Target, ferrous iron transport protein A from Micrococcales (possibly one domain of it): MTLHESPVGASFRVTAVRLSAPAALRLSEMGIRLGTLAYVSQRAAFGGRVVAVAGSRFALDGGTAGLIDVEALAGRP

Starting minibinder, 74 residues: QKFIYKGGPTPVQVLFVSFMEWLRKEKGLEPKELSKKELRELFEEFEKKFKDEFKDFFTPEVKERVIDAAFNYN

The two are predicted to dock like this:
């Protein structure tokens, strides 16, 4: 499943980043990379998501969210 | 073409990504090619369409920060 399908409040682990190398590097510098633990703190229009990781928040458009594979962490903060 | 936004409070983040996507998808416009005046005019139309969805997010301070972020995005 991707970050695009992740509901507000969901915690997840990043399992893949299917973005171009420059975009993936930018996300990695922000803390979003393979194995990252984070959660969805808010939604935006058109499938956009706000993600909280390591005390920071980042907004991603819906297309970007659809290229980040995640594993849901059910029952775990 | 991808919009990744770090910084600002959550309302700025939400409205920035939403506004930039709306410009591309609904208006067919490239945000990089728009003046700040054009972005401000378009933001007023965007607000009318999304005010009910994000009702408390559309404060004057948030509007100005989103317009600035859209103009300076690179």
């Amino acid at each position: 499943m991707t970050l695009h399908e992740s509901p507000v409040g969901a915690s997840f682990r990043v399992t893949a980043v299917r973005l171009s190398a420059p975009a993936a590097l930018r996300l990695s510098e922000m803390g979003i990379r393979l194995g990252t633990l984070a959660y969805v703190s808010q939604r935006a229009a058109f499938g956009g998501r706000v993600v909280a990781v390591a005390g920071s928040r980042f907004a991603l458009d819906g297309g970007t969210a659809g290229l980040i594979d995640v594993e849901a962490l059910a029952g775990r903060p | 073409q991808k919009f990744i936004y770090k910084g600002g409070p959550t309302p700025v983040q939400v409205l920035f990504v939403s506004f930039m996507e709306w410009l591309r998808k609904e208006k067919g416009l490239e945000p990089k090619e728009l003046s700040k005046k054009e972005l401000r005019e378009l933001f007023e139309e965007f607000e009318k369409k999304f005010k009910d969805e994000f009702k408390d997010f559309f404060t004057p301070e948030v509007k100005e920060r989103v317009i600035d972020a859209a103009f300076n995005y690179n």

The site spans a target helix bearing L27 and M30, strands that include Q42 to A45 and R57 to L60, and the loop residues F46 and D61. The binder meets it with its opening loop and first two helices.

All structures and binding effects here are computed, and only experiments could confirm them. Each trial changes the parent sequence, meaning the best binder so far, and is compared with it.

## Trial 1

What do F3K, T10H and S18W do together?

They are predicted to weaken binding greatly, leaving no reliable pose. In the parent sequence, F3 touches target D61, T10 touches target Q42, and S18 hydrogen-bonds to the backbone of target A45. Tryptophan may crowd that last spot, but its effect is not isolated.

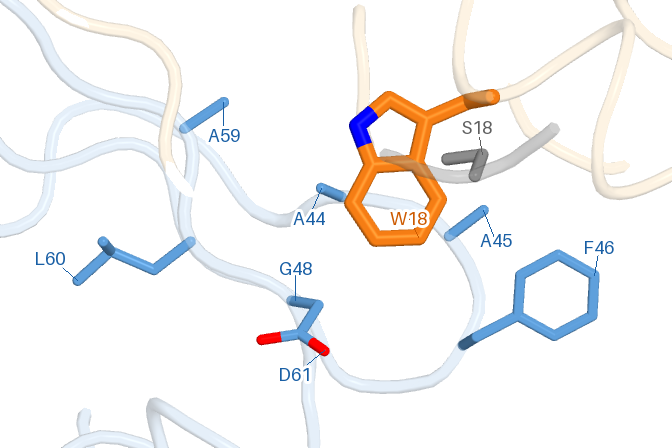
S18W near target A45 and F46, with the old side chain gray, the new one orange and target residues blue. These views use one predicted model apiece and draw its polar contacts as dashes; some don't hold up in repeat predictions, and the text doesn't count them.

## Trial 2

How does the binder fare with Y5D and V17A?

Predicted binding weakens sharply, and the binder's placement becomes uncertain. Binder Y5 originally pairs backbones with target A59, while V17 rests on target A59, L60 and D61. Alanine may underfill this patch, or aspartate may disturb the pairing.

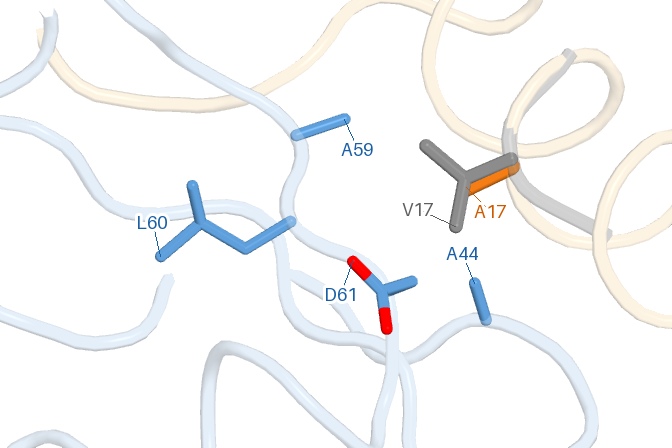
V17A beside target A59, L60 and D61.

## Trial 3

What follows from I4W, Q13Y and Y73G?

The set is predicted to weaken binding substantially. Binder W4 reaches target A23 and Y13 reaches target A59, but their positions lose hydrogen bonds to target R26 and R57, respectively. Binder G73 gives up a faint contact with target R26. The larger rings apparently fail to repay these losses.

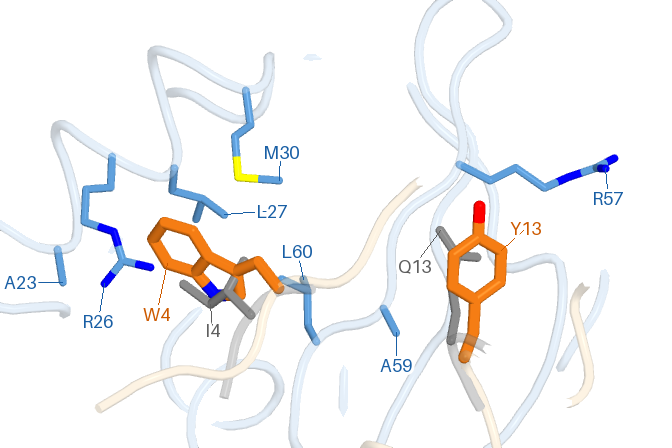
I4W and Q13Y among target R26, M30 and R57.

## Trial 4

What happens with F3N alone?

It is predicted to weaken binding. Asparagine keeps the backbone hydrogen bonds and packing with target D61, while binder Q13 loses contact with target V50. The ring seems useful, though the local contacts do not show why.

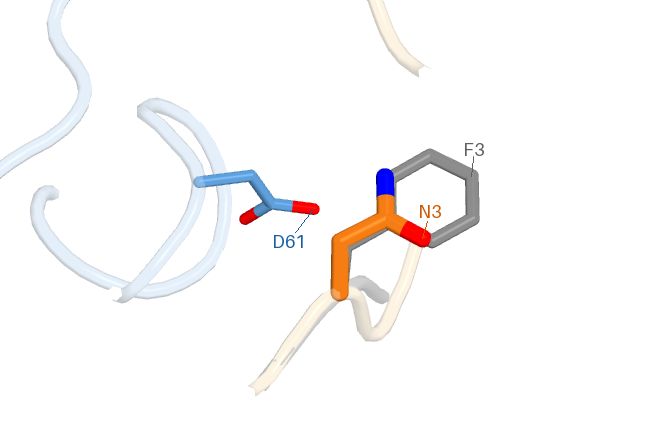
F3N next to target D61.

## Trial 5

What is the effect of V17W?

Modelled binding weakens greatly, with no dependable pose. Valine sits against target A59, L60 and D61, where tryptophan is probably too bulky to let the binder's first helix settle.

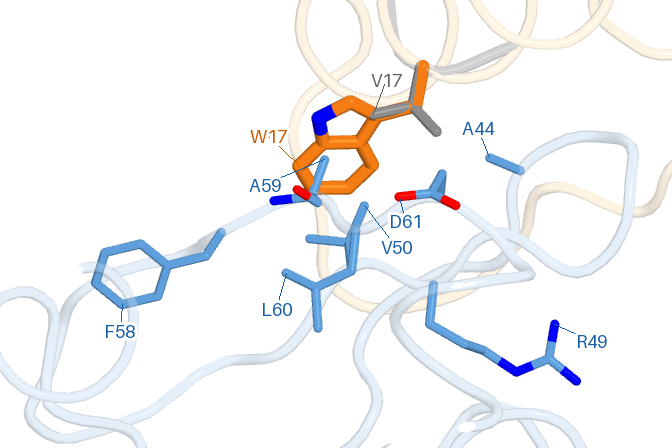
V17W near target V50, A59 and D61.

## Trial 6

Where do F3S, I4H and S18V lead?

They are predicted to weaken binding severely, and the complex cannot be placed with confidence. Histidine brings polarity where isoleucine meets the nonpolar target residues L27, M30 and L60. Binder position 3 also loses its ring and position 18 its hydroxyl, so any of these could contribute.

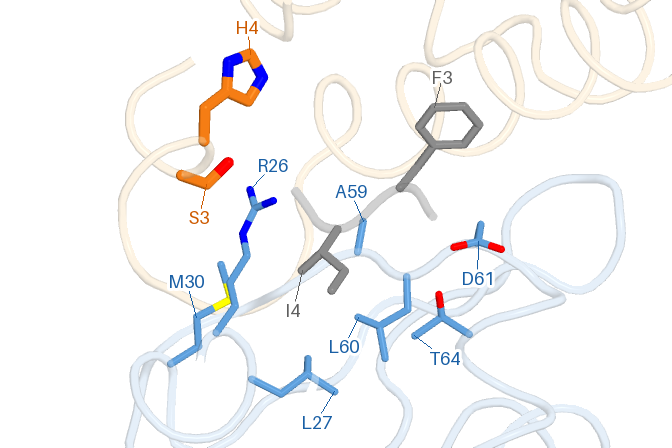
I4H and F3S near target L27, M30 and D61.

## Trial 7

How does Q13F affect the interface?

Predicted binding becomes much weaker, and no clear pose emerges. Glutamine lies against target V50 and R57 and hydrogen-bonds to the latter's backbone. A phenyl ring cannot make that bond, which may explain the loss.

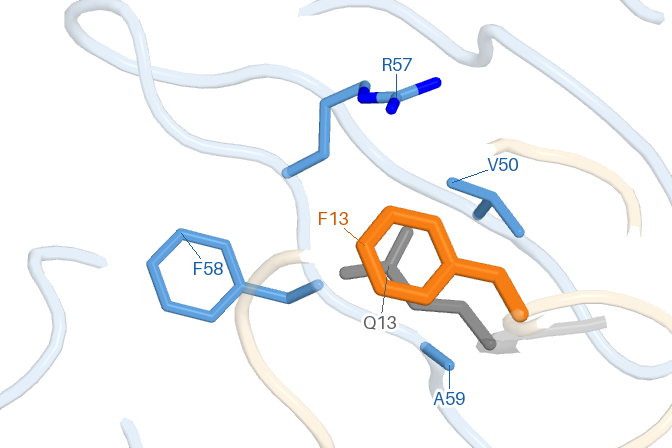
Q13F beside target V50 and R57.

## Trial 8

What does Q1S do at the binder's tip?

It is predicted to strengthen binding and joins the parent sequence. Glutamine has no lasting contact, and serine only grazes target D61. Elsewhere, binder E53 gains a salt bridge with target R43, so the benefit may be indirect.

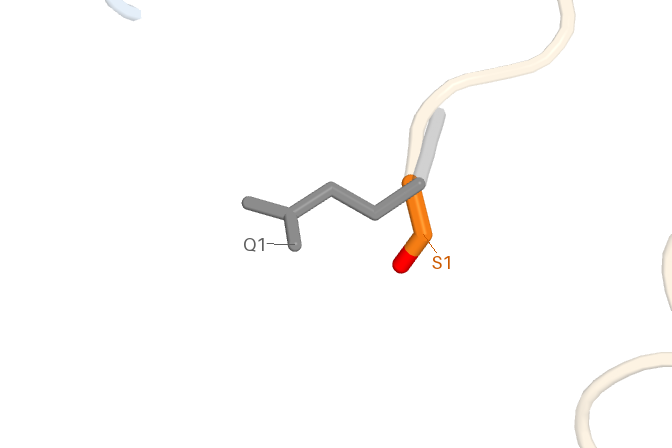
Q1S, with no target residue close enough to draw.

## Trial 9

What comes of pairing K2T with S18V?

The pair is predicted to weaken binding greatly, leaving the pose unresolved. In the parent sequence K2 touches target L19, and S18 bonds to the backbone of target A45. Valine's lack of a hydroxyl is a plausible cause, though K2T may contribute.

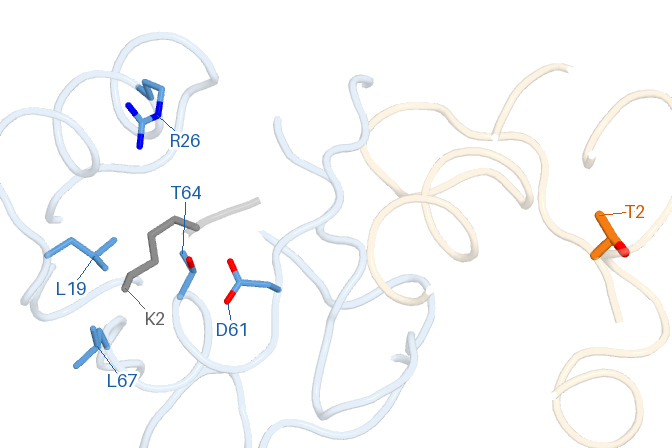
K2T near target L19 and T64.

## Trial 10

What do K2H and F54H produce?

Predicted binding stays about level, and neither change is kept. Binder H2 trades target L19 for A23 and a hydrogen bond to T64. Binder H54 loses the packing on target A44 and A45 and only brushes R43, so gain and loss may cancel.

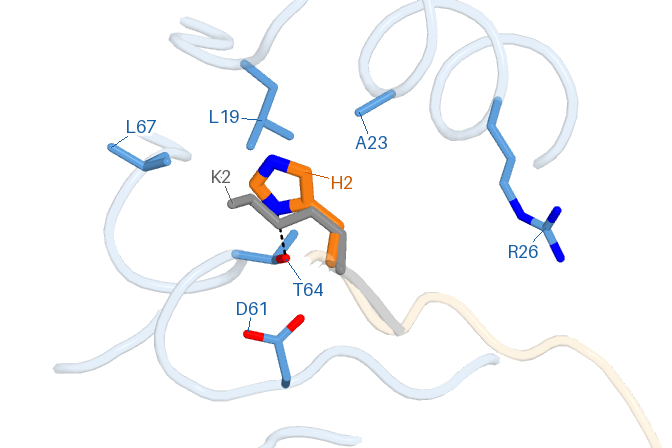
K2H among target L19, A23 and T64.

## Trial 11

How do S1Y, K6Y and E53W fare?

Together they are predicted to weaken binding considerably. Binder Y1 still only skims target D61, and Y6 adds target S56 to its contacts with M30 and F58. Binder W53 touches target A45 but gives up the salt bridge to R43, a possible source of the loss.

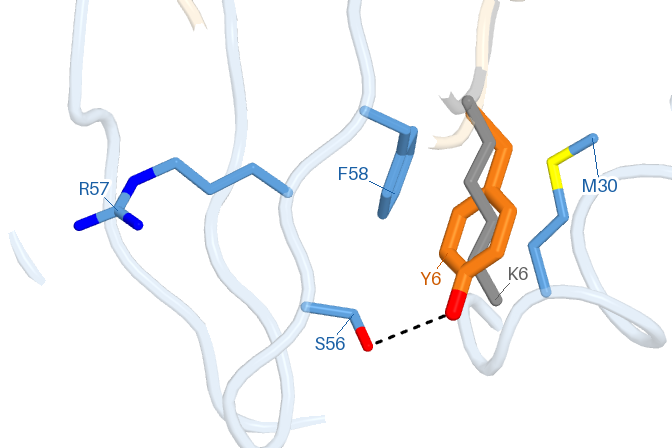
K6Y beside target M30, S56 and F58.

## Trial 12

What happens when K2I accompanies F3N?

Binding is predicted to weaken. Binder I2 moves from target L19 to A23 and T64, and binder N3 adds a hydrogen bond to target D61. These contacts do not explain the decline, although it matches F3N alone.

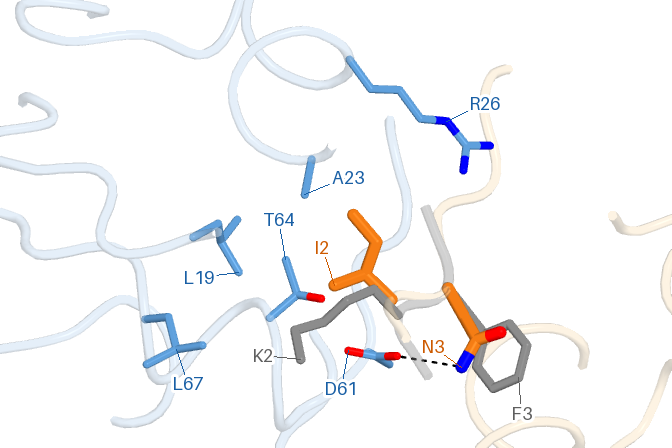
F3N and K2I near target A23, D61 and T64.

## Trial 13

What results from I4K, K6Y and E21R?

Computed binding weakens drastically, with no trustworthy pose. Arginine removes a negative charge near target D61, but lysine puts a charge where isoleucine meets target L27, M30 and L60. Burying it could be costly, though the changes are not tested separately.

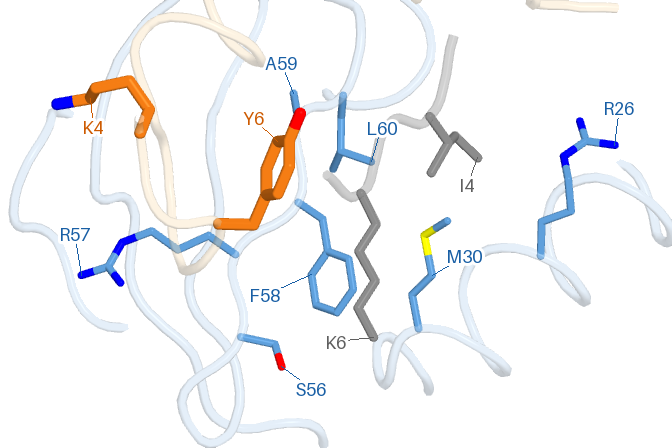
I4K and K6Y near target M30, F58 and L60.

## Trial 14

What do the shorter residues of Q13N and V17G do?

They are predicted to weaken binding greatly, and the binder finds no definite position. Asparagine may fall short of the target R57 backbone that glutamine reaches. Glycine removes valine's side chain from target A59, L60 and D61, and may also loosen the helix.

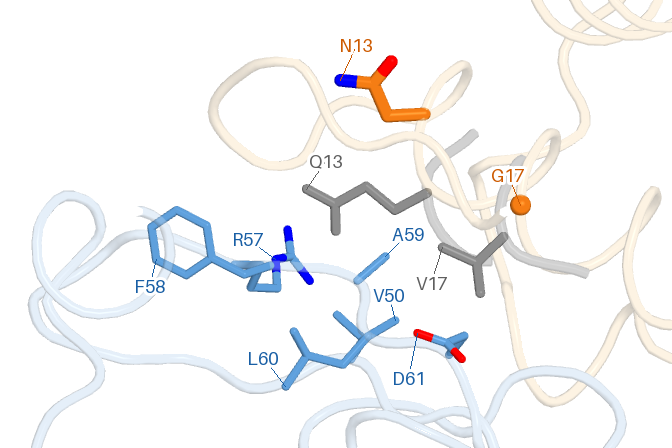
V17G and Q13N near target R57, A59 and L60.

## Trial 15

How does the site respond to V17E?

Predicted binding weakens steeply, without a credible pose. Glutamate replaces a compact nonpolar contact with a negative charge beside target D61, so repulsion and poor fit are both plausible.

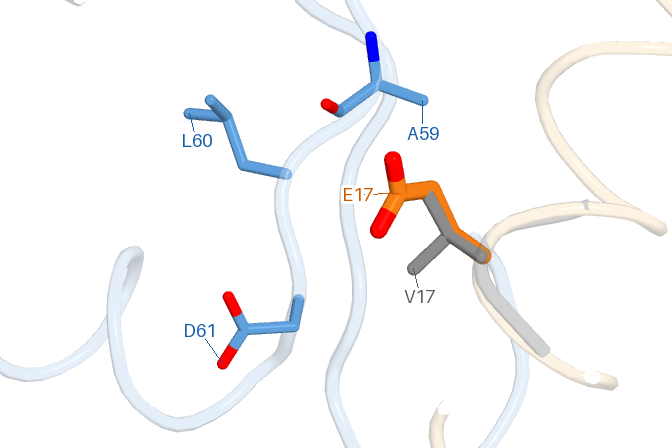
V17E beside target A59, L60 and D61.

## Trial 16

What follows from K2N and T10E?

They are predicted to strengthen binding, and both are carried forward. Binder E10 keeps threonine's contact with target Q42, and adds packing against V50, a hydrogen bond to S41 and a salt bridge with R57. Binder N2 exchanges target L19 for a hydrogen bond to T64. The charge pairing looks favorable, but either change could contribute.

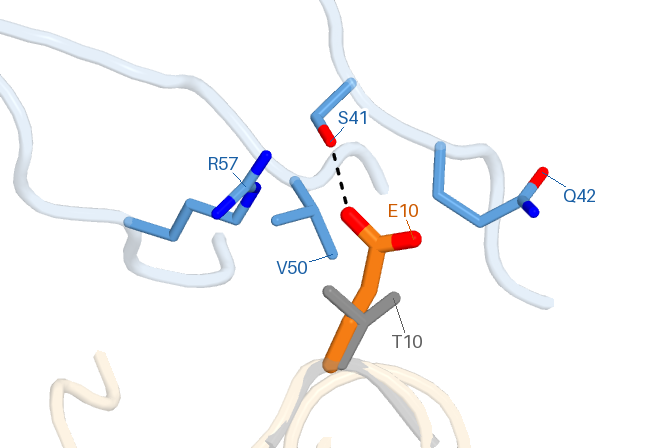
T10E among target S41, Q42, V50 and R57.

## Trial 17

What do N2V, P11D and V62T bring?

Predicted binding is essentially unchanged, so the parent sequence stands. Binder V2 replaces the hydrogen bond to target T64 with packing on A23 and T64, perhaps an even trade. Binder positions 11 and 62 have no lasting target contact before or after.

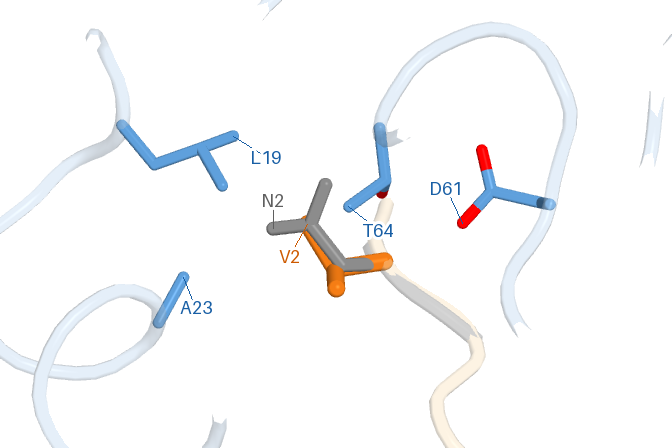
N2V near target A23 and T64.

## Trial 18

How does the binder fare with F3Y, W22F and N74Q?

Binding is predicted to strengthen, and all three enter the parent sequence. Binder Y3 and F22 preserve the contacts with target D61 and F46, while binder position 74 stays off the interface. Elsewhere, binder R24 gains a salt bridge with target D61, and binder N2 and I4 reach target A23 and F58. A subtle repositioning may be responsible.

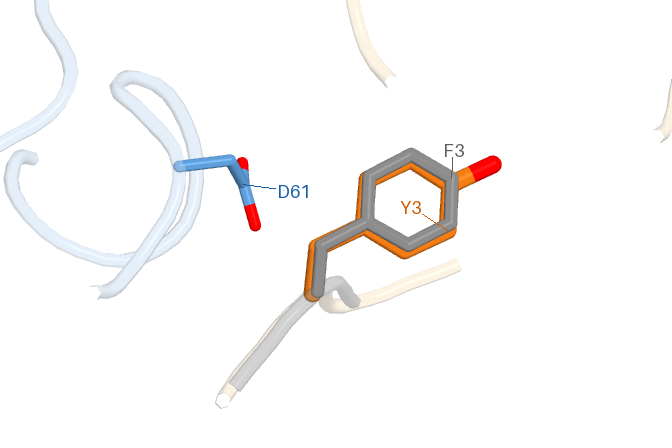
F3Y next to target D61.

## Trial 19

What is the effect of E21Y with F50L?

The pair is predicted to weaken binding greatly. Binder Y21 keeps target F46 and exchanges D61 for G62, while binder L50 still touches target A45 and F46. However, binder I4 loses its hold on target R26 and F58, suggesting a shift that outweighs any relief of charge repulsion.

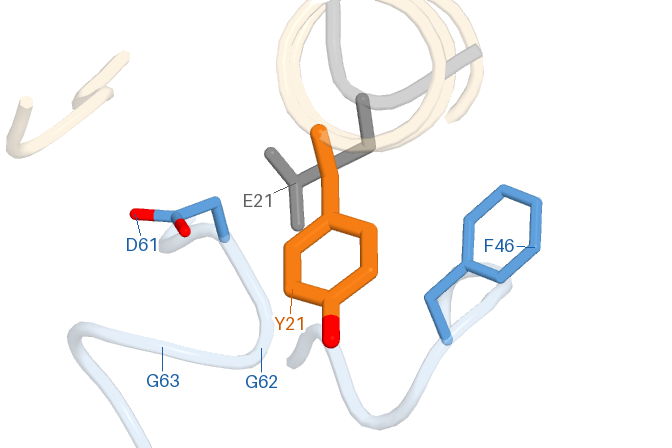
E21Y near target F46, D61 and G62.

## What the target wants

The best design carries Q1S, K2N, F3Y, T10E, W22F and N74Q, and is predicted to bind far more strongly than the start.

Its sequence: SNYIYKGGPEPVQVLFVSFMEFLRKEKGLEPKELSKKELRELFEEFEKKFKDEFKDFFTPEVKERVIDAAFNYQ

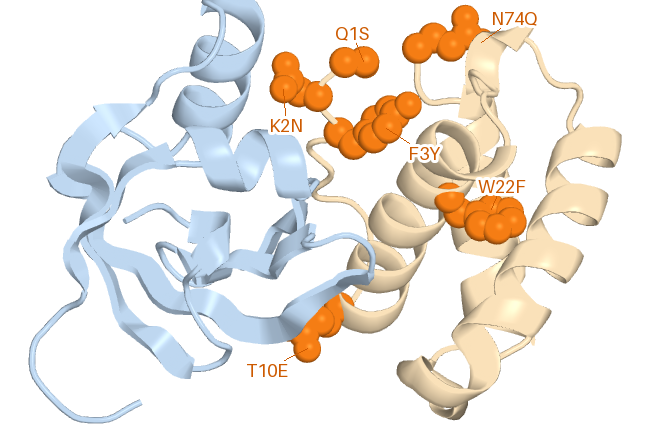
The final complex, with the target pale blue, the binder pale orange and changed side chains as orange spheres.

The predictions favor an opening loop whose backbone pairs with target D61 and A59 through binder positions 3 and 5, with an aromatic ring at 3 and isoleucine at 4 against target L27 and M30. Binder position 2 appears more tolerant.

In the binder's first helix, the clearest preferences are glutamine at 13, bonding to the target R57 backbone, and compact, nonpolar valine at 17. Combined changes also support glutamate at 10 facing target R57 and serine at 18 beside target A45. The best model covers target A44 to F46 with aromatic binder residues 22, 50 and 54, while binder R24 and E53 form salt bridges with target D61 and R43.

The predictions disfavor bulk or negative charge at binder position 17, a ring at 13 and asparagine at 3. Shrinking 17, placing polar or charged groups at 4 and removing the hydroxyl at 18 also look unfavorable, though that evidence comes only from combined changes.